Mutating a minibinder against a putative pterin-4-alpha-carbinolamine dehydratase

A tryptophan lies on a strand of this target, a putative pterin-4-alpha-carbinolamine dehydratase, with a histidine, a phenylalanine and cysteines on the strands nearby and acid-rich loops around them. A 68-residue minibinder meets this site mainly through its first helix. All structures and effects here come from computational prediction, and none has been confirmed by experiment.

The target sequence is MTTLTGQQVDGAAPTGWANLGGVLVTRFATPDFATGLALVDAIGALADEADHHPDVDLRYTHVDVALTSHDAGGLTARDVDLARRVTEAAATQGLSPDDAGVSRVELALDSPDHARVQPFWRSFLAYEPRQGFDDEVRDPAGAQPPVWFQRSGSDEPRQRWHLDVWVPPSQVQPRIDAAVAAGGTVDDSTAPSFWVLTDPEGNRSCLCTWQDRD

The binder starts as LGLTPEEFEFYHKVGLEKIFRQRKRDPDARSVVVRTDDGRLFRFYFEVVPGTSKVKLVNVVQITEEQA

This is the structural model for those sequences.
């Protein structure tokens, strides 16, 4: 199965779903738990019929759905097709997809030589290497954020950890505005792929979108 | 190169992700090293598409550990 480009996903995915670093994600706000449970049941039937299974997170107020093709290492037509069918099933229950509040976090650790520290973090986190990446370890259960190692110099003082926060493109400016209002600054020189935000003490992290990565 | 079309597509995607990560710290970066499952090393070379932040793959070369 061929992975789709970010542009292809953007053109094909239903409204209200976001591509968050190769995972297609939405949230369905629900009026009560029983409605959410009924939606999860419908999603399960669709997943079995398609032989393609999302991650589903049932909460008191919403259901989150995440789709990716693990065997392809990205998003495929199977993800987009199931997202459409899930959206249609939700609509019969009066529910609409809404990606305004969804995001995904990845951790990045600066290291001059990740081979020296990756075995420790793999063991400490009980993570496994990501296929194809000699500089990333992931939760094999897919529940917790991955850790990747960014090449750095060794001069002190230096920041070690930063976050990559994947958001829908429509939410970048609201997130930047809120961060600046809270005393941060932004470097937009690599937009729209990512923005570097700096807190009042000089700690840096990134907002990331799918854009311009094809 | 000894890669099937499916393997090439996979490692091309890996290379793309790695070059964007590397360029976060080093905006002048134009290549990354990718290790395949069988341990071979390849250097993927990119050019920046003028007037954008996009990159385009322009060459792939198998390399040795010493060259990496």
């Amino acid at each position: 199965m061929t992975t789709l480009t970010g542009q292809q996903v953007d053109g094909a995915a239903p409204t209200g779903w976001a591509n968050l670093g190769g995972v297609l994600v939405t949230r369905f706000a629900t009026p009560d738990f029983a409605t959410g449970l009924a939606l999860v049941d419908a999603i399960g039937a669709l997943a079995d019929e398609a032989d393609h299974h999302p991650d589903v997170d049932l909460r008191y107020t919403h259901v989150d759905v995440a789709l990716t093709s693990h065997d392809a290492g990205g998003l495929t037509a199977r993800d987009v097709d199931l997202a459409r069918r899930v959206t249609e099933a939700a609509a019969t229950q009066g529910l609409s997809p809404d990606d305004a509040g969804v995001s995904r976090v990845e951790l990045a650790l600066d290291s001059p030589d990740h081979a020296r520290v990756q075995p420790f973090w793999r063991s400490f986190l009980a993570y496994e290497p990501r296929q194809g990446f000699d500089d990333e370890v992931r939760d094999p259960a897919g529940a917790q954020p991955p850790v990747w190692f960014q090449r750095s110099g060794s001069d002190e003082p230096r920041q070690r950890w930063h976050l990559d926060v994947w958001v829908p493109p429509s939410q970048v400016q609201p997130r930047i505005d809120a961060a600046v209002a809270a005393g941060g600054t932004v470097d937009d020189s690599t937009a729209p792929s990512f923005w570097v935000l700096t807190d009042p003490e000089g700690n840096r992290s990134c907002l990331c979108t799918w854009q311009d990565r094809d | 190169l000894g890669l099937t079309p499916e393997e090439f597509e996979f490692y091309h995607k890996v290379g793309l992700e790695k070059i964007f990560r590397q360029r976060k710290r080093d905006p002048d970066a134009r290549s990354v090293v990718v290790r395949t499952d069988d341990g071979r090393l390849f250097r993927f070379y990119f050019e920046v598409v003028p007037g954008t932040s996009k990159v385009k793959l322009v060459n792939v070369v198998q390399i040795t550990e010493e060259q990496a």

Each candidate is compared with the parent sequence, meaning the best design so far. Mutations are always in the binder and are carried forward only when the candidate becomes the new parent.

What does R25→G/P27→K do where the first helix gives way to a loop? The pair is predicted to strengthen binding. Binder R25 forms a salt bridge with target D110 and rests against Q150, whereas glycine only grazes Q150. The lysine brushes target S189, where proline has no lasting contact. These contacts do not explain the gain, and neither mutation can be credited alone. Both enter the parent sequence.

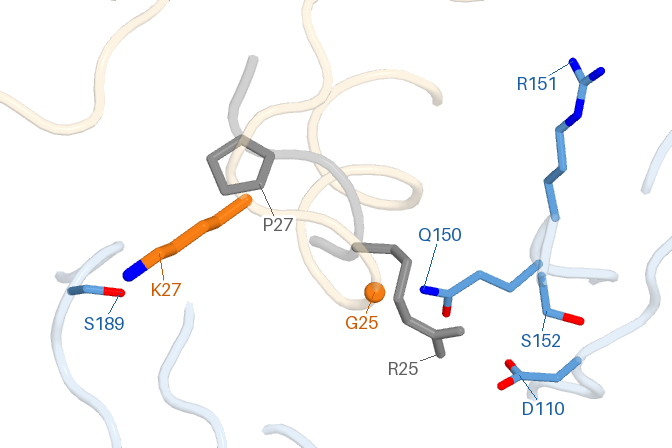
R25→G/P27→K near target D110, Q150 and S189, with old side chains in gray, new ones in orange and target residues in blue. Only one of the repeated predictions is pictured each time, with dashes for its possible hydrogen bonds; the text follows the consensus of the predictions, so the two can differ.

How does E9→Q/K27→Y fare, with one mutation in the helix and one in the loop? It is expected to hurt. Position 9 touches the target's N-terminus only lightly with either side chain. The tyrosine hydrogen-bonds to target D187 and lies against T190 and F194, much more contact than the lysine makes. The loss has no evident cause in these contacts, so a fuller interface need not be a better one.

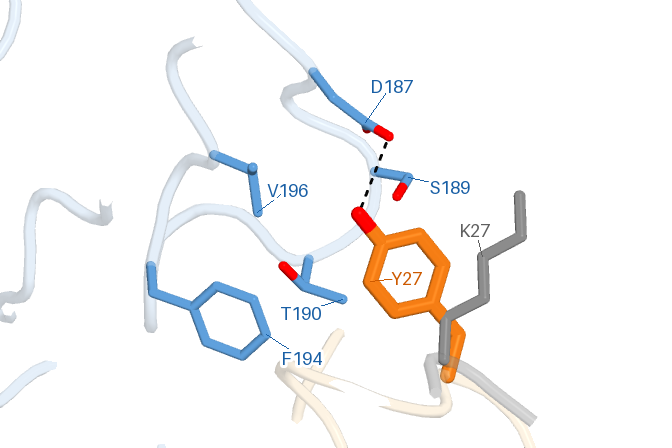
K27→Y beside target D187, T190 and F194.

What happens when K24→E reverses a charge on the helix? Binding is predicted to strengthen greatly. In the parent, the lysine lies against target F194 and C206 and pairs with D164, but it is also close to the positive R213. Glutamate keeps F194 and C206, reaches W148 and hydrogen-bonds to H162. Its fit among these residues, with relief from repulsion by R213, apparently outweighs having the acidic D164 nearby. E24 joins the parent sequence.

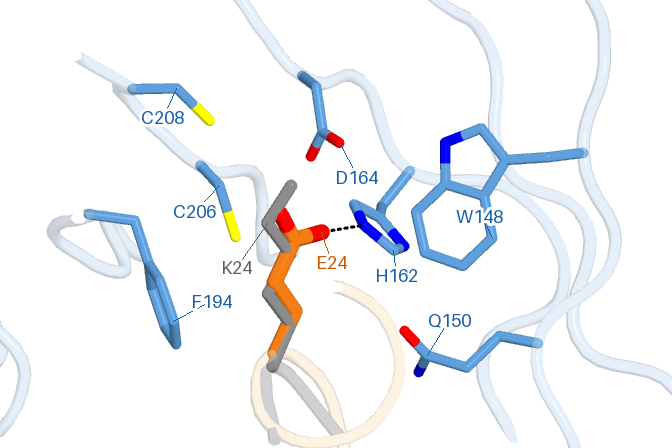
K24→E among target W148, H162, D164, F194 and C206.

What follows from placing two leucines on the helix, F10→L/K18→L? This candidate is far inferior by the score. Binder F10 rests on target G132, a contact the smaller leucine cannot hold. L18 still meets target F133 but has no charge to continue the lysine's salt bridges with D134 and D135. Binder E24 also loses W148. A weaker grip on the acidic loop is a likely cause, though the mutations' shares cannot be separated.

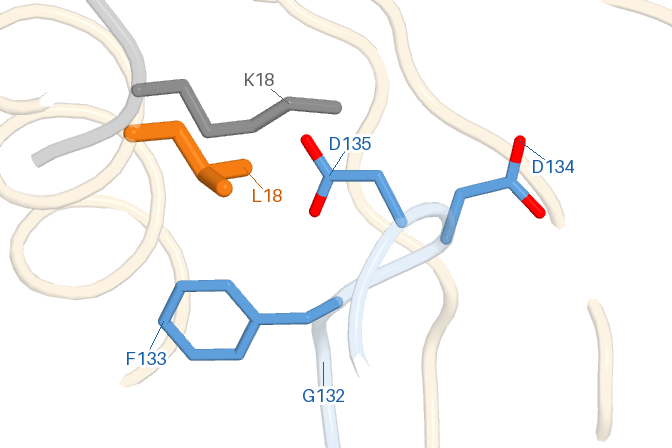
K18→L next to target F133, D134 and D135.

How does arginine compare with glutamate in E24→R? It is expected to hurt badly. Arginine forms a salt bridge with target D164 and keeps F194 and C206, but it gives up W148 and the hydrogen bond to H162 and brings positive charge near R213. The pattern resembles that of the lysine it recalls, suggesting that pairing with D164 is poor compensation for glutamate's fit.

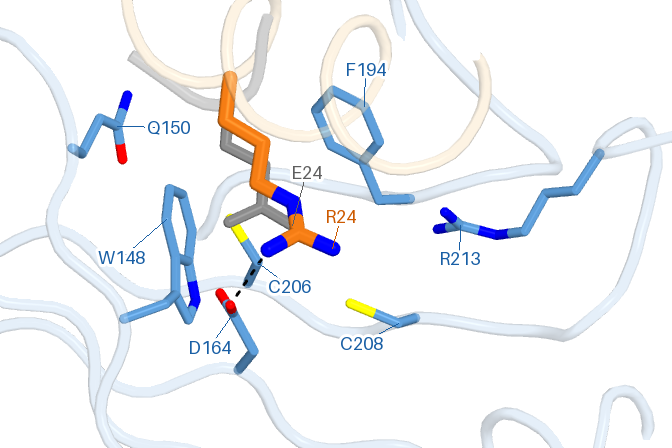
E24→R among target W148, D164, F194 and R213.

What is the effect of K13→R/G15→A in the middle of the helix? The prediction is much weaker binding. Where lysine only skims target T3, arginine settles against it and hydrogen-bonds to the backbone of A72 and G73, close to the like-charged R130. Position 15 makes no stable contact either way. The binder shifts, and its R21 trades target E106 for D135. The new contacts may come at the price of the original seating.

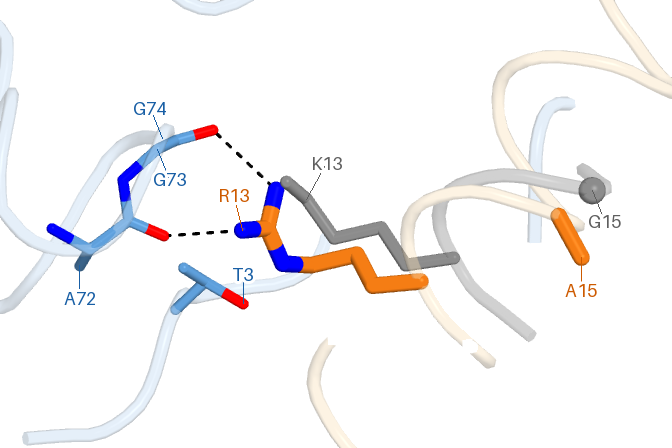
K13→R/G15→A with target T3, A72 and G73.

What does R21→N do to the helix's interface? It is predicted to weaken binding severely. The arginine bridges target E106 and E136 and lies against W148, despite R130 nearby. Asparagine is shorter and neutral, so it can form no such salt bridges. The model cannot place this binder with confidence, which suggests that the arginine anchors the complex and leaves any new contacts uncertain.

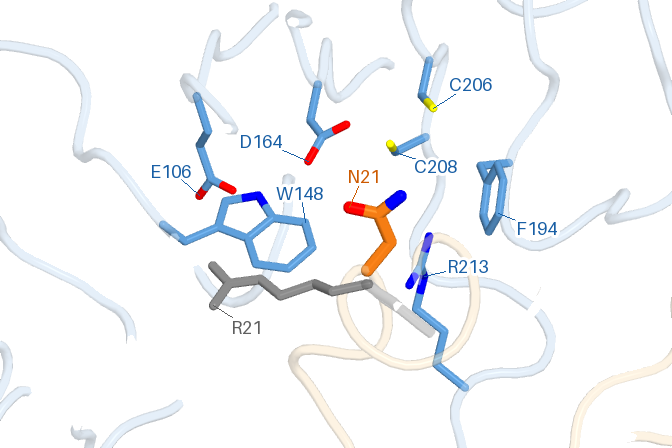
R21→N with target E106, W148 and D164.

How does the helix respond to the larger side chains of V14→Y/G25→V? The result is far inferior by the score. Tyrosine keeps valine's contact with target F133 and extends to G132, while binder F10 loses G132. V25 presses against target Q150, which glycine scarcely meets, and binder Q22 also engages Q150. The tyrosine may displace F10, but crowding at either position could be responsible.

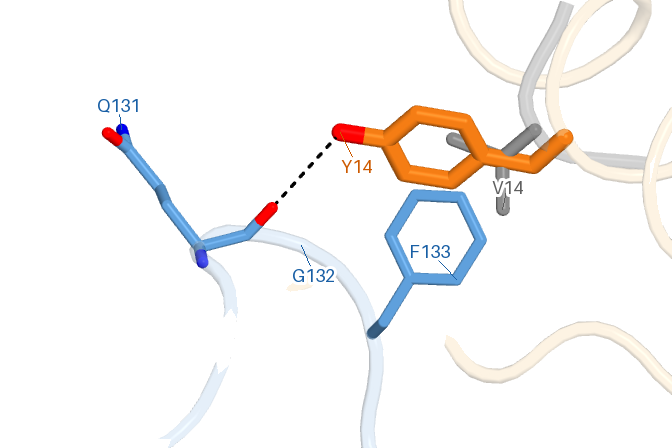
V14→Y beside target Q131, G132 and F133.

What about removing a side chain altogether with R21→G? A large loss of binding is predicted. Glycine offers nothing to target E106, E136 or W148, and it also tends to loosen a helix. Again no reliable placement emerges. Since asparagine does likewise, the missing long, charged side chain is the simplest explanation for both.

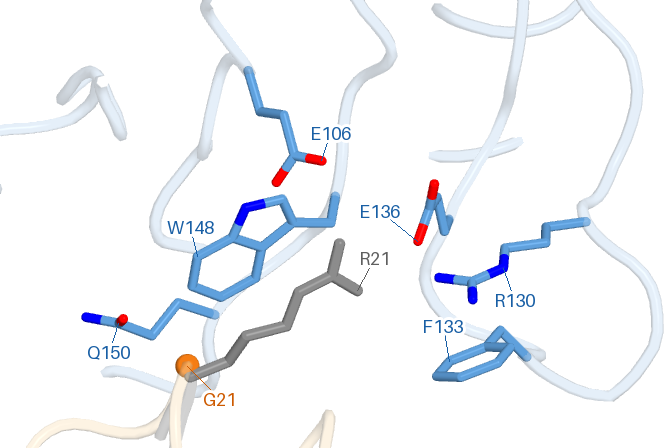
R21→G laid onto the parent's pose, with target E106, E136 and W148.

Where does the charge reversal R23→E lead? It is expected to hurt a great deal. The helix residue R23 lies against target F194. Glutamate keeps that contact and adds hydrogen bonds to Q150. Meanwhile binder R21 swaps target E106 for D135, and binder F20 swaps S193 for D214. The helix seems to engage differently, giving up more than the new bonds supply.

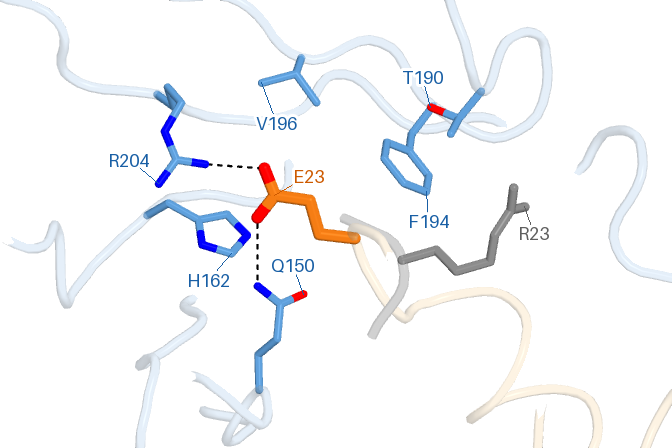
R23→E near target Q150, H162 and F194.

What does A68→H do at the binder's C-terminus? Predicted binding is essentially unchanged. Alanine just reaches target R151, and the histidine residue makes a backbone hydrogen bond to it. A bond at a presumably mobile chain end may be worth little, and the parent keeps its alanine.

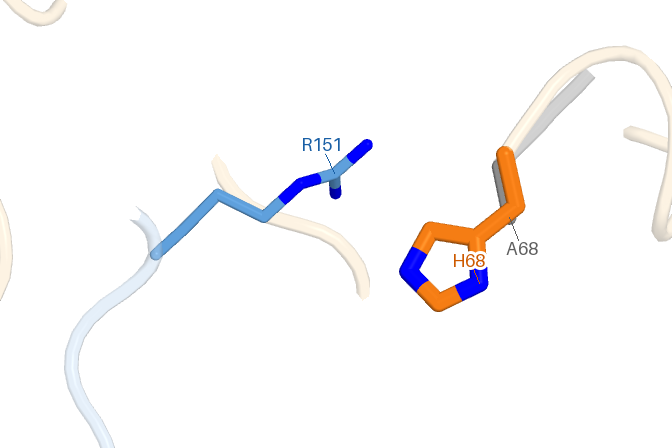
A68→H beside target R151.

How does S53→Y play out in a binder loop? It is predicted to weaken binding sharply. The small serine tucks against target T190 and hydrogen-bonds to S193, D212 and the backbone of A191. Tyrosine merely leans on D212. The binder moves, and its R21 loses target E106. The ring is probably too large to put a hydroxyl where serine does.

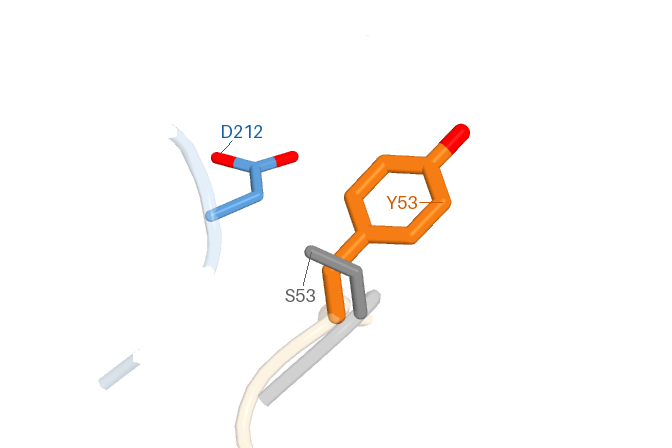
S53→Y near target D212, with the old binder laid onto the new pose.

What comes of K18→Q/E24→D on the helix? The candidate is much inferior by the score. Glutamine stays against target F133 but cannot keep the salt bridges to D134 and D135. Aspartate, one carbon shorter than glutamate, leaves target W148, H162, F194 and C206 and pairs with R204. Negative charge alone does not seem to preserve the contacts at position 24, although the loss may also come from position 18.

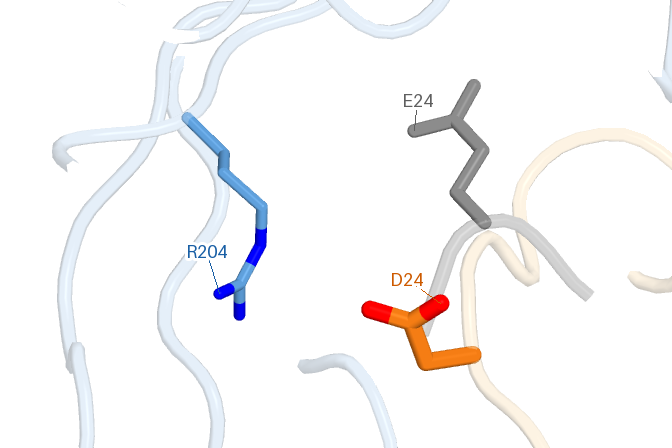
E24→D near target R204, with the old binder laid onto the new pose.

How does R21→K fare, exchanging one basic side chain for another? It is expected to hurt, though less than asparagine or glycine. Lysine retains target E136 and W148 and adds a backbone hydrogen bond to Q150, but loses E106. A long positive side chain appears sufficient to seat the binder, while arginine's broad guanidinium group is better able to span both glutamates.

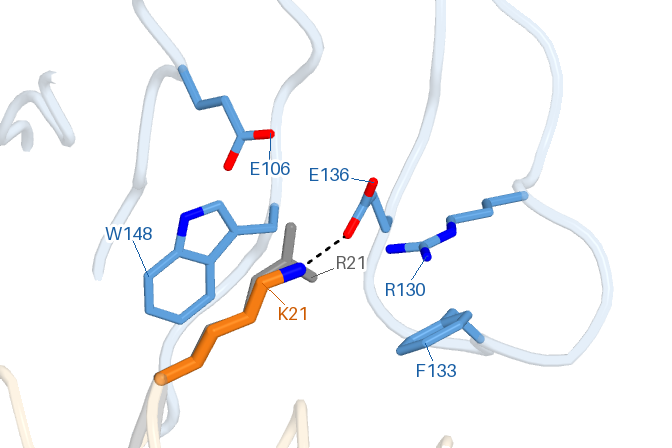
R21→K among target E106, E136 and W148.

What results from R23→Q/K54→R, in the helix and a loop? Binding is predicted to be far weaker. Glutamine keeps target F194 and hydrogen-bonds to Q150 and H162. R54 gives up the lysine's contact with target D212 and only glances off Q7 and D214. As with glutamate at position 23, binder R21 loses E106 and F20 loses S193. The repetition points to position 23, without excluding a cost at 54.

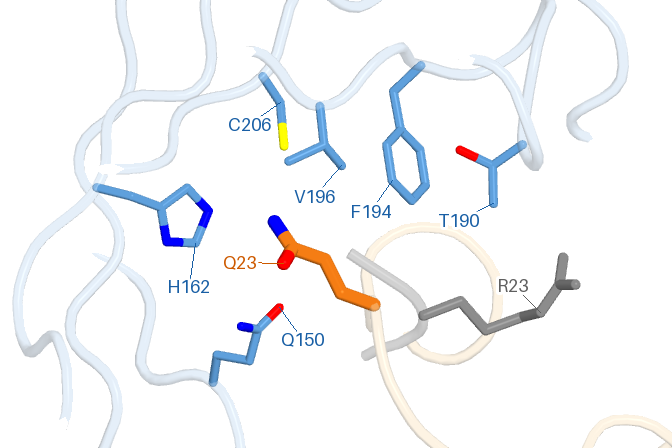
R23→Q near target Q150, H162 and F194.

What happens when F20→D puts an acid in place of a ring on the helix? The mutation is predicted to weaken binding. Phenylalanine lies across target S193 and R213. Aspartate forms a salt bridge with R213 but loses that packing. An exposed ion pair competes with water, and here it is probably worth less than the surface the ring covers.

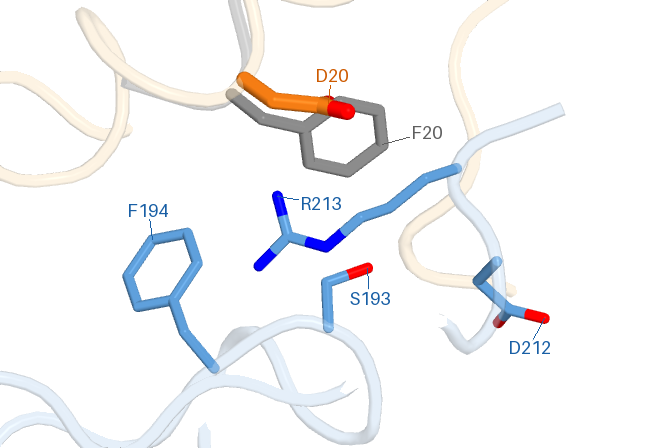
F20→D beside target S193 and R213.

How does the site receive an aromatic side chain in E24→W? It is expected to hurt considerably. Tryptophan leaves target W148, F194 and C206 for Q150, V196 and R204, and hydrogen-bonds to D110. It touches H162 without glutamate's hydrogen bond, and binder R21 loses target E106. The indole is likely too bulky for the space glutamate occupies.

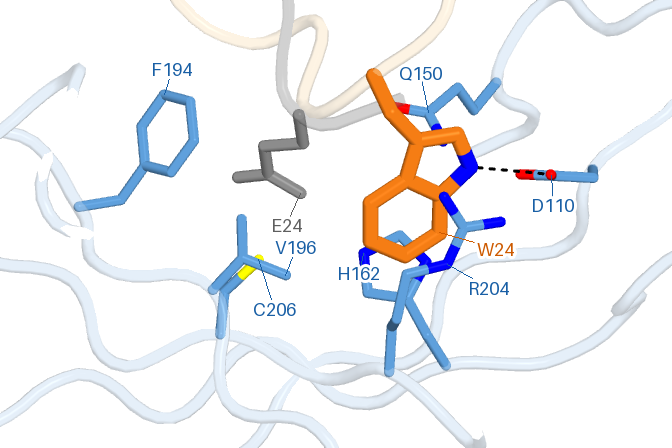
E24→W among target D110, Q150, H162, V196 and R204.

What does L16→Y/F20→L achieve by moving a ring one helical turn? It is inferior by the score. Tyrosine rests against target R213 and D214, which L16 hardly reaches. L20 keeps R213 but loses S193, and binder S53 also loses its hydrogen bond to S193. As with aspartate, reduced coverage at position 20 may explain the loss, though the tyrosine's part is unresolved.

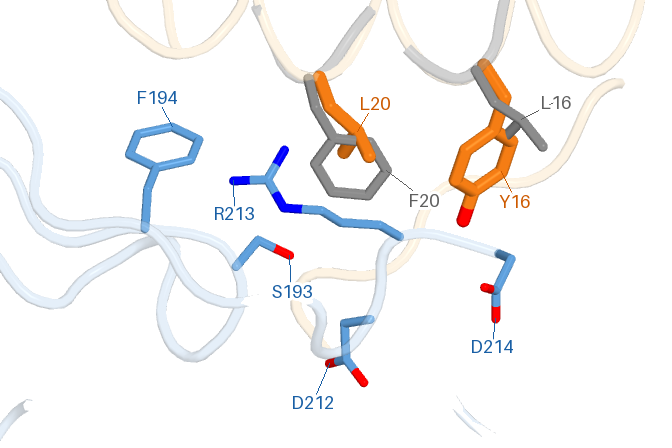
L16→Y/F20→L beside target S193, R213 and D214.

The best design carries K24→E/R25→G/P27→K. It is predicted to bind far more strongly than the starting binder, with a confidently modelled interface.

Its sequence is LGLTPEEFEFYHKVGLEKIFRQREGDKDARSVVVRTDDGRLFRFYFEVVPGTSKVKLVNVVQITEEQA

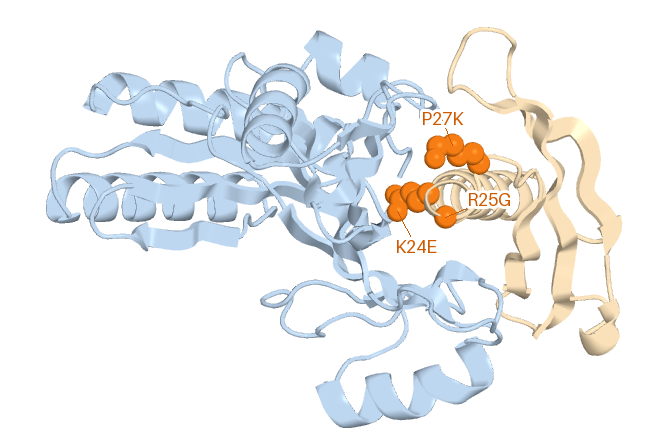
The final complex, with the target in pale blue, the binder in pale orange and the side chains that differ from the start as orange spheres.

The predictions favor a binder built around two helix positions. Position 21 wants arginine, spanning target E106 and E136 beside W148. Position 24 wants glutamate, reaching H162 among W148, F194 and C206. Around them, the favored side chains are an aromatic ring at 20 over target S193 and R213, arginine at 23 against F194, and a small hydrogen-bonding serine at 53 in the loop. Binder F10, V14 and K18 hold the target's G132 to D135 loop and seem worth keeping, although they are only mutated in pairs, as are the favored G25 and K27.

The predictions disfavor short, neutral residues at 21, basic or bulky ones at 24, and acids at 20 or 23. They also disfavor a large ring at 53, and new hydrogen bonds or salt bridges that come at the expense of the existing fit, especially when binder R21 lets go of target E106.